Engineer: The target is an alpha-amylase/branching enzyme C-terminal all beta domain-containing protein from Mesangiospermae: MQQFDQAMQHVEAKYGFMTSEHQYVSRKDEGERVIVFERGNLVFVFNFHWHESYCGYRVGCSKPGKYKIVLDSDDLLFGGFNRLNHDVEFFSAEGWYDNRPRSLLVYAPNRTAVVYALVEDEPKATGNLQLTENVKNC

The starting antibody Fv, with heavy (HC) and light (LC) chains each numbered sequentially, is: VH: QVQLVQSGAEVKKPGASVKVSCKASGYISFFSAINWMRQAPGQGLEWMGWIFEFIAKPTYADKFQGRVTFTLDTSISTAYMELSRLRSDDTAVYYCARSIFLLLVFDYWGQGTLVTVSS VL: DVVMTQSPLSLPVTLGQPASISCRSSQSLLYSNGIYLLHWYLQKPGQSPQLLIYLASKRFSGVPDRFSGSGSGTDFTLKISRVEAEDVGVYYCMQAYTIPPTFGQGTKLEIK

This is the structural model for those sequences.
Amino acid sequence: MQQFDQAMQHVEAKYGFMTSEHQYVSRKDEGERVIVFERGNLVFVFNFHWHESYCGYRVGCSKPGKYKIVLDSDDLLFGGFNRLNHDVEFFSAEGWYDNRPRSLLVYAPNRTAVVYALVEDEPKATGNLQLTENVKNC
Amino acid sequence: QVQLVQSGAEVKKPGASVKVSCKASGYISFFSAINWMRQAPGQGLEWMGWIFEFIAKPTYADKFQGRVTFTLDTSISTAYMELSRLRSDDTAVYYCARSIFLLLVFDYWGQGTLVTVSS
Amino acid sequence: DVVMTQSPLSLPVTLGQPASISCRSSQSLLYSNGIYLLHWYLQKPGQSPQLLIYLASKRFSGVPDRFSGSGSGTDFTLKISRVEAEDVGVYYCMQAYTIPPTFGQGTKLEIK
Repeated sequence: MQQFDQAMQHVEAKYGFMTSEHQYVSRKDEGERVIVFERGNLVFVFNFHWHESYCGYRVGCSKPGKYKIVLDSDDLLFGGFNRLNHDVEFFSAEGWYDNRPRSLLVYAPNRTAVVYALVEDEPKATGNLQLTENVKNC
Repeated sequence: QVQLVQSGAEVKKPGASVKVSCKASGYISFFSAINWMRQAPGQGLEWMGWIFEFIAKPTYADKFQGRVTFTLDTSISTAYMELSRLRSDDTAVYYCARSIFLLLVFDYWGQGTLVTVSS
Repeated sequence: DVVMTQSPLSLPVTLGQPASISCRSSQSLLYSNGIYLLHWYLQKPGQSPQLLIYLASKRFSGVPDRFSGSGSGTDFTLKISRVEAEDVGVYYCMQAYTIPPTFGQGTKLEIK
């Protein structure tokens, strides 16, 4: 899909992730078939499972602040199933998880690749993970 | 525009191995999976598996498990398919094709590589 | 594995006339909310396959609007409203509901 390739080129232009010095694989789980990694201020969540979607899935991230979905292979425009709302705001929570200082609580639908970007780096400190619309509507 | 360009035709004897290359020219996102299909003469298409371009962890169709190996060299945007212990019924045109992650919609195809296995 | 059955296997058509190709799956391809994991490809003579229709009914970029796809559950149809000479080739349906994805046998469209 040419539109997906264009969307990814736009994300690279805005966030510069291909040349970022910050690169870290926080999760590679063969049983869940999930890979989570970071490049720059982006968190990549891949669910390779054909059948299992994970509601309320915790993923590690590096920085306090607001994260939003900036790329989603499940978007109808790309031939996906549109299971994620891109207007949802994710505020990273304190506490180590997967060897990362902070974490997000996400919906990881089966057969998806989703990219979360830090869009505001001034934290709204919460002590706890927050249920977002995407998680509530699983 | 993206093109997938495959290596040239090959003639092999039974028991040998063949390695087919598939090079992407142009931009292809690192979410892309490279899929391999084959088409025996006068027959339909058969999926052999995929390798996820960003993460080089292949999946093989059960029929080919143990005989096929997919690799990816991201520095030159090239995927490889190696099929070992060739038999006469492995004679086919082999195709690479791109899909976005696991959507299994093949939007770019290589030109095909004829592999002939004969004694 | 999901078996895909196409009919007819050979389809001679007069230029400018409509054509219809049927594809049936051994199980439902309904994923969710009206989304069917069924795709159509055309392999022109001497060429690799090219995507025509995805998700049963969505035309791929650059595909003329004389091509349309429809169907539900296990029964799907590709229609060409008026056949042109460039439409000659073998048409394949493919299911993407299960691994491995599987293709129909192909329908050879030719001008009589």

Analyst: Every structure and binding outcome here is computed, not measured.

Engineer: HC F52 touches target F46 and F48, while LC Y31 contacts target F81 and hydrogen-bonds to R83 and N110. Is weaker binding predicted for HC F52M with LC Y31R?

Analyst: Yes, far weaker binding is predicted. No reliable pose emerges, and losing either aromatic ring could be responsible. The start remains the baseline.

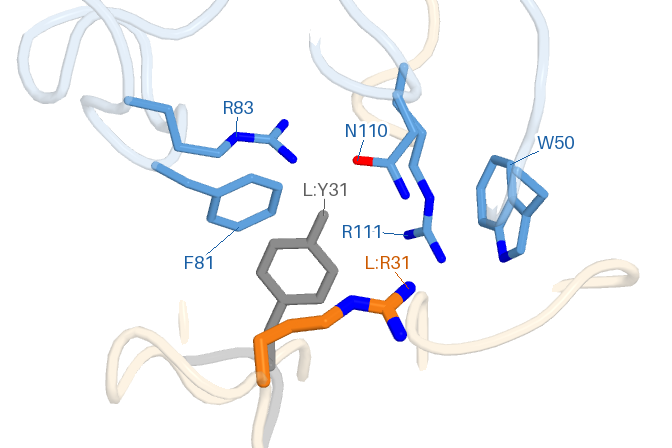
LC Y31R is overlaid on the earlier pose, old side chain gray and new orange, with target F81, R83 and N110 in blue. These views use one predicted model apiece and draw its polar contacts as dashes; only those that persist from model to model count as bonds in the text.

Engineer: HC L103 rests against target G79. Does HC L103H retain, exceed or fall short of baseline binding?

Analyst: It is predicted to exceed it and becomes the baseline. Histidine keeps that contact, adds target S73 and G80, and hydrogen-bonds to the S73 backbone. This loop's exposed backbone probably suits a polar ring.

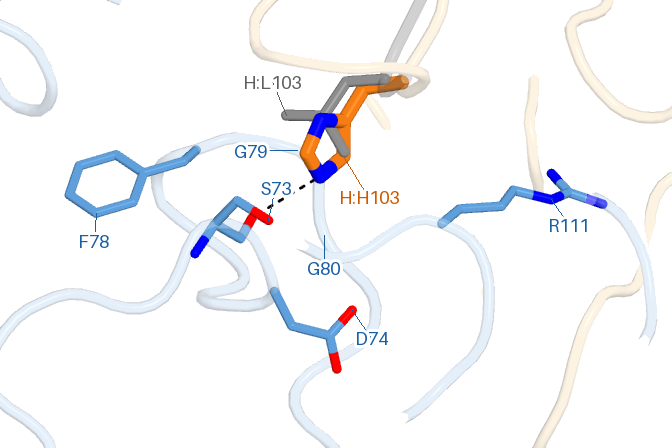
HC L103H is shown with target S73, G79 and G80.

Engineer: HC H103P with LC Y31F replaces that histidine and the tyrosine bonded to target R83 and N110. Is this mutant going to bind worse?

Analyst: Yes, far worse by prediction, so neither edit stays. Without a trustworthy pose the cause is uncertain, though proline cannot supply histidine's hydrogen bond and may distort the binder's loop.

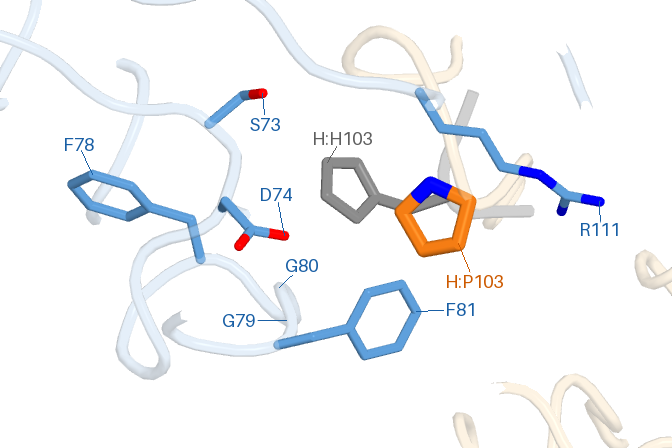
HC H103P is shown with target S73, G79 and G80.

Engineer: HC Y27 touches target D5, M8 and Q9 and hydrogen-bonds to E12. Should we expect HC Y27F to bind less well?

Analyst: No, comparable binding is expected, and the baseline stands. Phenylalanine still meets M8 and Q9 on the target's helix, so the hydroxyl appears dispensable.

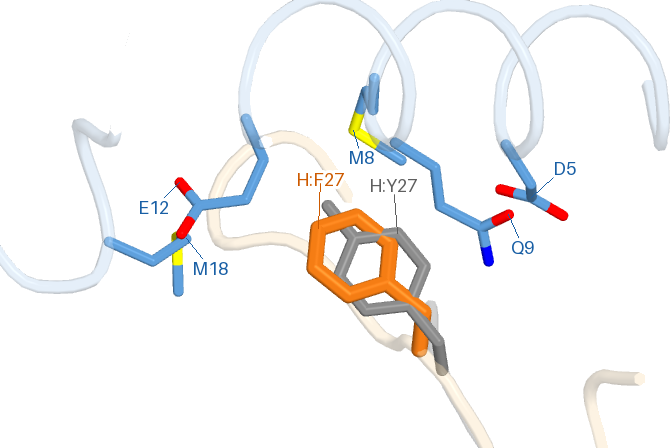
HC Y27F is shown with target D5, M8, Q9 and E12.

Engineer: LC Y31F/F60Y removes the hydroxyl bonded to target R83 and N110 and adds one to the ring touching target M1. How does it compare?

Analyst: Its predicted binding exceeds the baseline's, and both edits carry forward. LC F31 lies against target F81 and R83, while LC Y60 hydrogen-bonds to the target's M1 backbone. That bond may help, but neither edit is isolated. Proline now looks the likelier cause of the earlier drop.

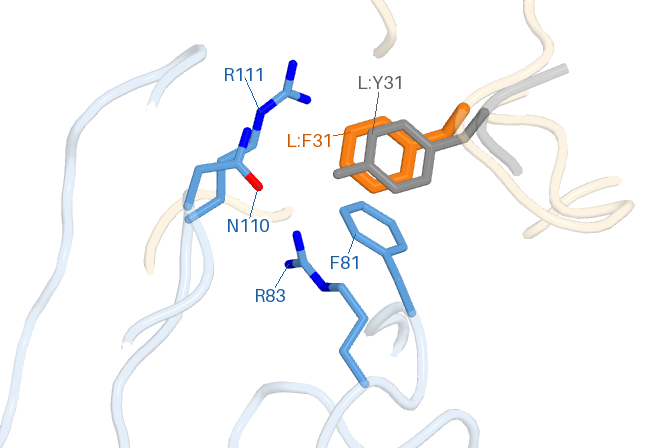
LC Y31F is shown with target F81, R83 and N110.

Engineer: HC F101 sits among target F46, N47, F48, R111, T112 and A113, and LC I99 touches target W50. Will HC F101Q with LC I99F bind worse?

Analyst: Yes, modelled binding is far worse, with no dependable pose, and both are dropped. Glutamine may fill the aromatic site poorly, or the added phenylalanine may crowd target W50.

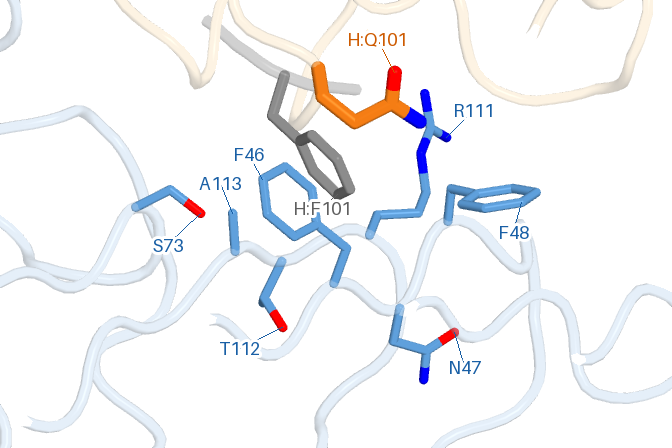
HC F101Q is shown with target F46, F48, R111 and A113.

Engineer: HC F31 contacts target F4, M8, F44, F46, L71, A113 and V115, and HC V105 meets target M1. Is weaker binding expected from HC F31L/V105I?

Analyst: No, better binding is expected, making this the baseline. Leucine keeps target F4, M8, F46 and A113, and isoleucine reaches G79 as well as M1. Either could improve the hydrophobic fit, even though leucine touches less of the pocket.

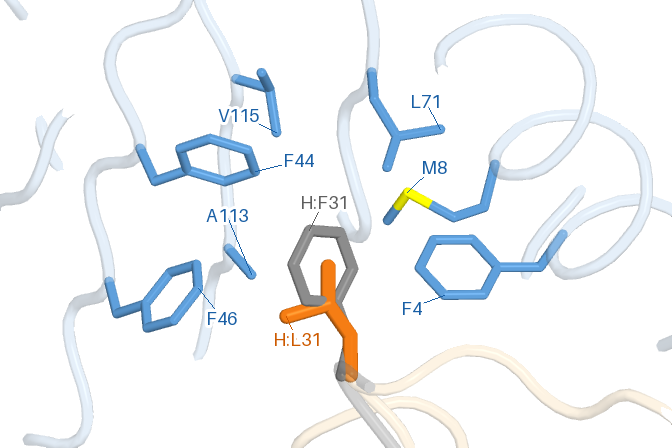
HC F31L is shown with target F4, M8, F46 and A113.

Engineer: Does HC L31D, in that same pocket, retain baseline binding?

Analyst: It falls far short in the prediction and is discarded. No convincing pose results, probably because burying a charge among nonpolar side chains is costly.

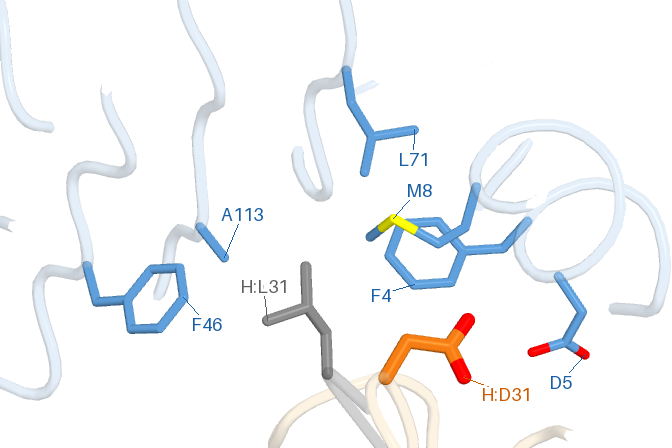
HC L31D is overlaid on the earlier pose beside target F4, M8 and F46.

Engineer: HC L102 touches target F48 and R111, and LC Y60 bonds to target M1. Is HC L102N with LC Y60R going to bind worse?

Analyst: Yes, computed binding is far worse, so the baseline holds. Asparagine keeps target R111 and bonds to the F48 backbone, while arginine finds no stable partner. Lost packing at either site could explain it.

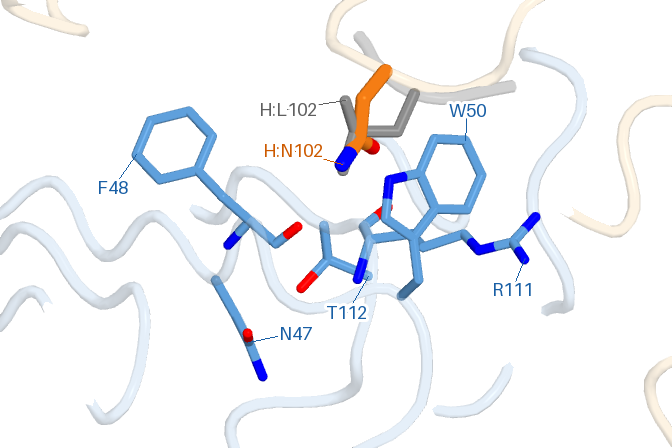
HC L102N is shown with target F48 and R111.

Engineer: HC I55 touches target F48, and LC I99 target W50. Should we expect HC I55L with LC I99L to bind less well?

Analyst: No, similar binding is expected, and neither is adopted. Both leucines keep those contacts, suggesting that branching matters little here.

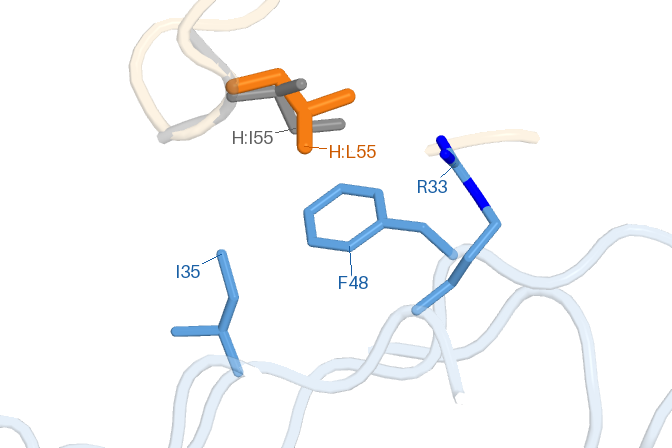
HC I55L is shown with target I35 and F48.

Engineer: HC F101Y adds a hydroxyl to the ring between target F46, F48 and R111. Does it retain, exceed or fall short of baseline binding?

Analyst: It is predicted to retain it, so phenylalanine stays. Tyrosine hydrogen-bonds to the backbone of target N47 and T112 but loses packing against F46 and F48, plausibly an even trade.

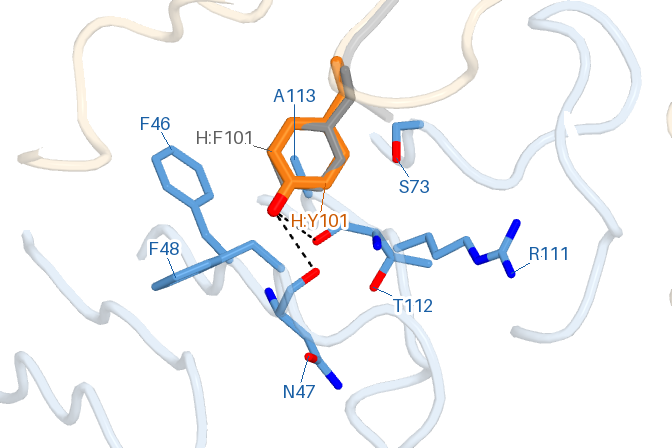
HC F101Y is shown with target F46, N47, F48 and T112.

Engineer: LC F31 contacts target F81 and R83, while LC T98 only grazes target W50. Will LC F31L/T98W bind worse?

Analyst: Yes, predicted binding is worse, and the baseline stays. Leucine keeps target F81 but loses R83, and tryptophan still hardly reaches W50. A flat ring may suit LC 31 better, though tryptophan could share the blame.

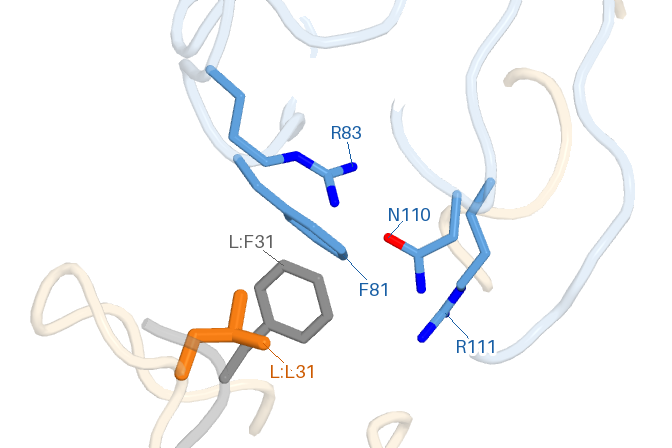
LC F31L is shown with target F81 and R83.

Engineer: HC F54 covers target F37 and F46, and HC H103 now bonds to the backbone of target S73 and F78. Is weaker binding predicted for HC F54L/H103S?

Analyst: Yes, weaker binding is predicted, so neither is kept. Leucine preserves its partners, but serine makes no lasting contact. It may be too short to reach the loop, although its effect is not isolated.

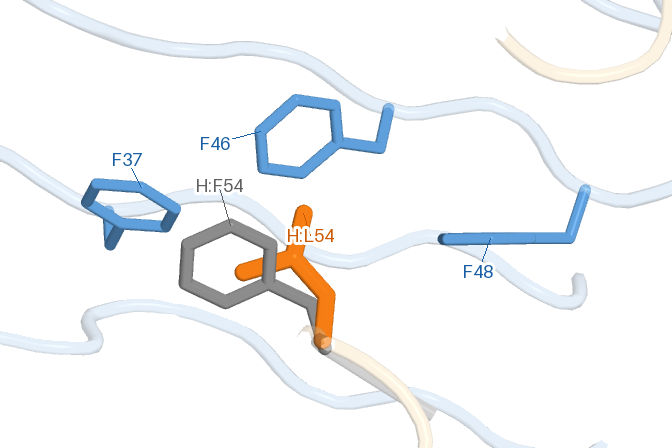
HC F54L is shown with target F37 and F46.

Engineer: HC S29 lies against target F4, D5 and M8, its backbone bonded to D5, and HC L31 occupies the neighboring pocket. Does HC S29I/L31Y retain baseline binding?

Analyst: Modelled binding falls far short, and the mutant is set aside. Isoleucine loses hold of the helix, while tyrosine trades target A113 for L71. Phenylalanine fits this pocket in the starting design, so a buried hydroxyl or crowding at HC 29 seems likelier than ring size alone.

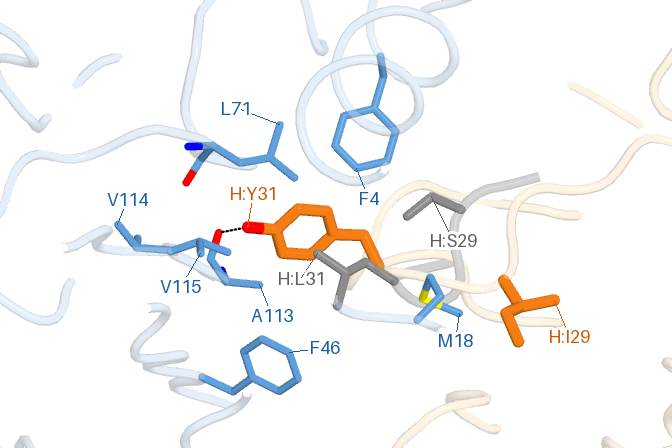
HC S29I/L31Y is shown with target F4, F46, L71 and A113.

Engineer: HC R98 forms a salt bridge with target D5, and the LC Y97 backbone bonds to target W50. Is HC R98N with LC Y97M going to bind worse?

Analyst: Yes, far worse by prediction, leaving the baseline unchanged. Methionine keeps the backbone bond and adds one to target R111, whereas asparagine has no stable contact. The lost salt bridge is the likelier cause.

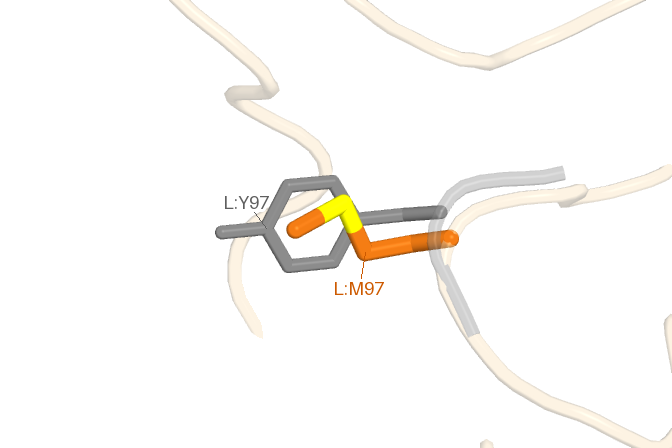
LC Y97M is shown with no target residue near enough to draw.

Engineer: Which design comes out best?

Analyst: HC F31L/L103H/V105I with LC Y31F/F60Y, which has a confidently modelled interface and is predicted to bind far better than the start: VH: QVQLVQSGAEVKKPGASVKVSCKASGYISFLSAINWMRQAPGQGLEWMGWIFEFIAKPTYADKFQGRVTFTLDTSISTAYMELSRLRSDDTAVYYCARSIFLHLIFDYWGQGTLVTVSS VL: DVVMTQSPLSLPVTLGQPASISCRSSQSLLFSNGIYLLHWYLQKPGQSPQLLIYLASKRYSGVPDRFSGSGSGTDFTLKISRVEAEDVGVYYCMQAYTIPPTFGQGTKLEIK

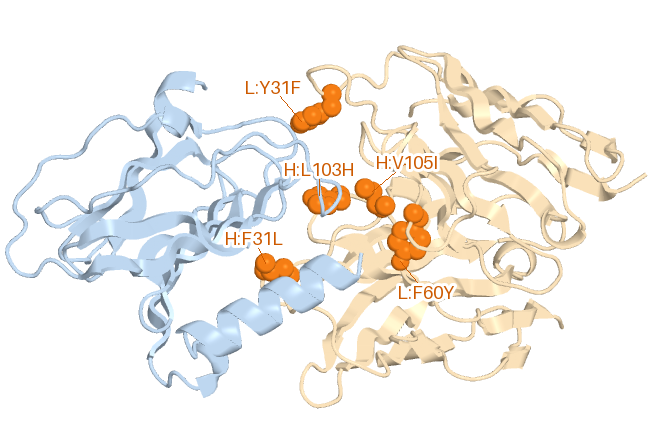
The final complex shows the target in pale blue, the binder in pale orange and the changed side chains as orange spheres.

Engineer: What does this target want from a binder?

Analyst: The predictions favor nonpolar side chains against its hydrophobic face: leucine at HC 31 and HC 102, isoleucine at HC 105, and aromatic rings at HC 101 and LC 31. They also favor polar anchors, with HC R98 pairing with target D5, HC H103 and LC Y60 bonding to target backbone, and small HC S29 beside the helix.

Conservative swaps appear tolerated at HC 27, HC 55 and LC 99. The clearest thing to avoid is aspartate in the HC 31 pocket. Less certainly, because those edits come paired, the predictions disfavor proline or serine at HC 103, amide side chains at HC 98, 101 or 102, and arginine in place of the rings at LC 31 or 60.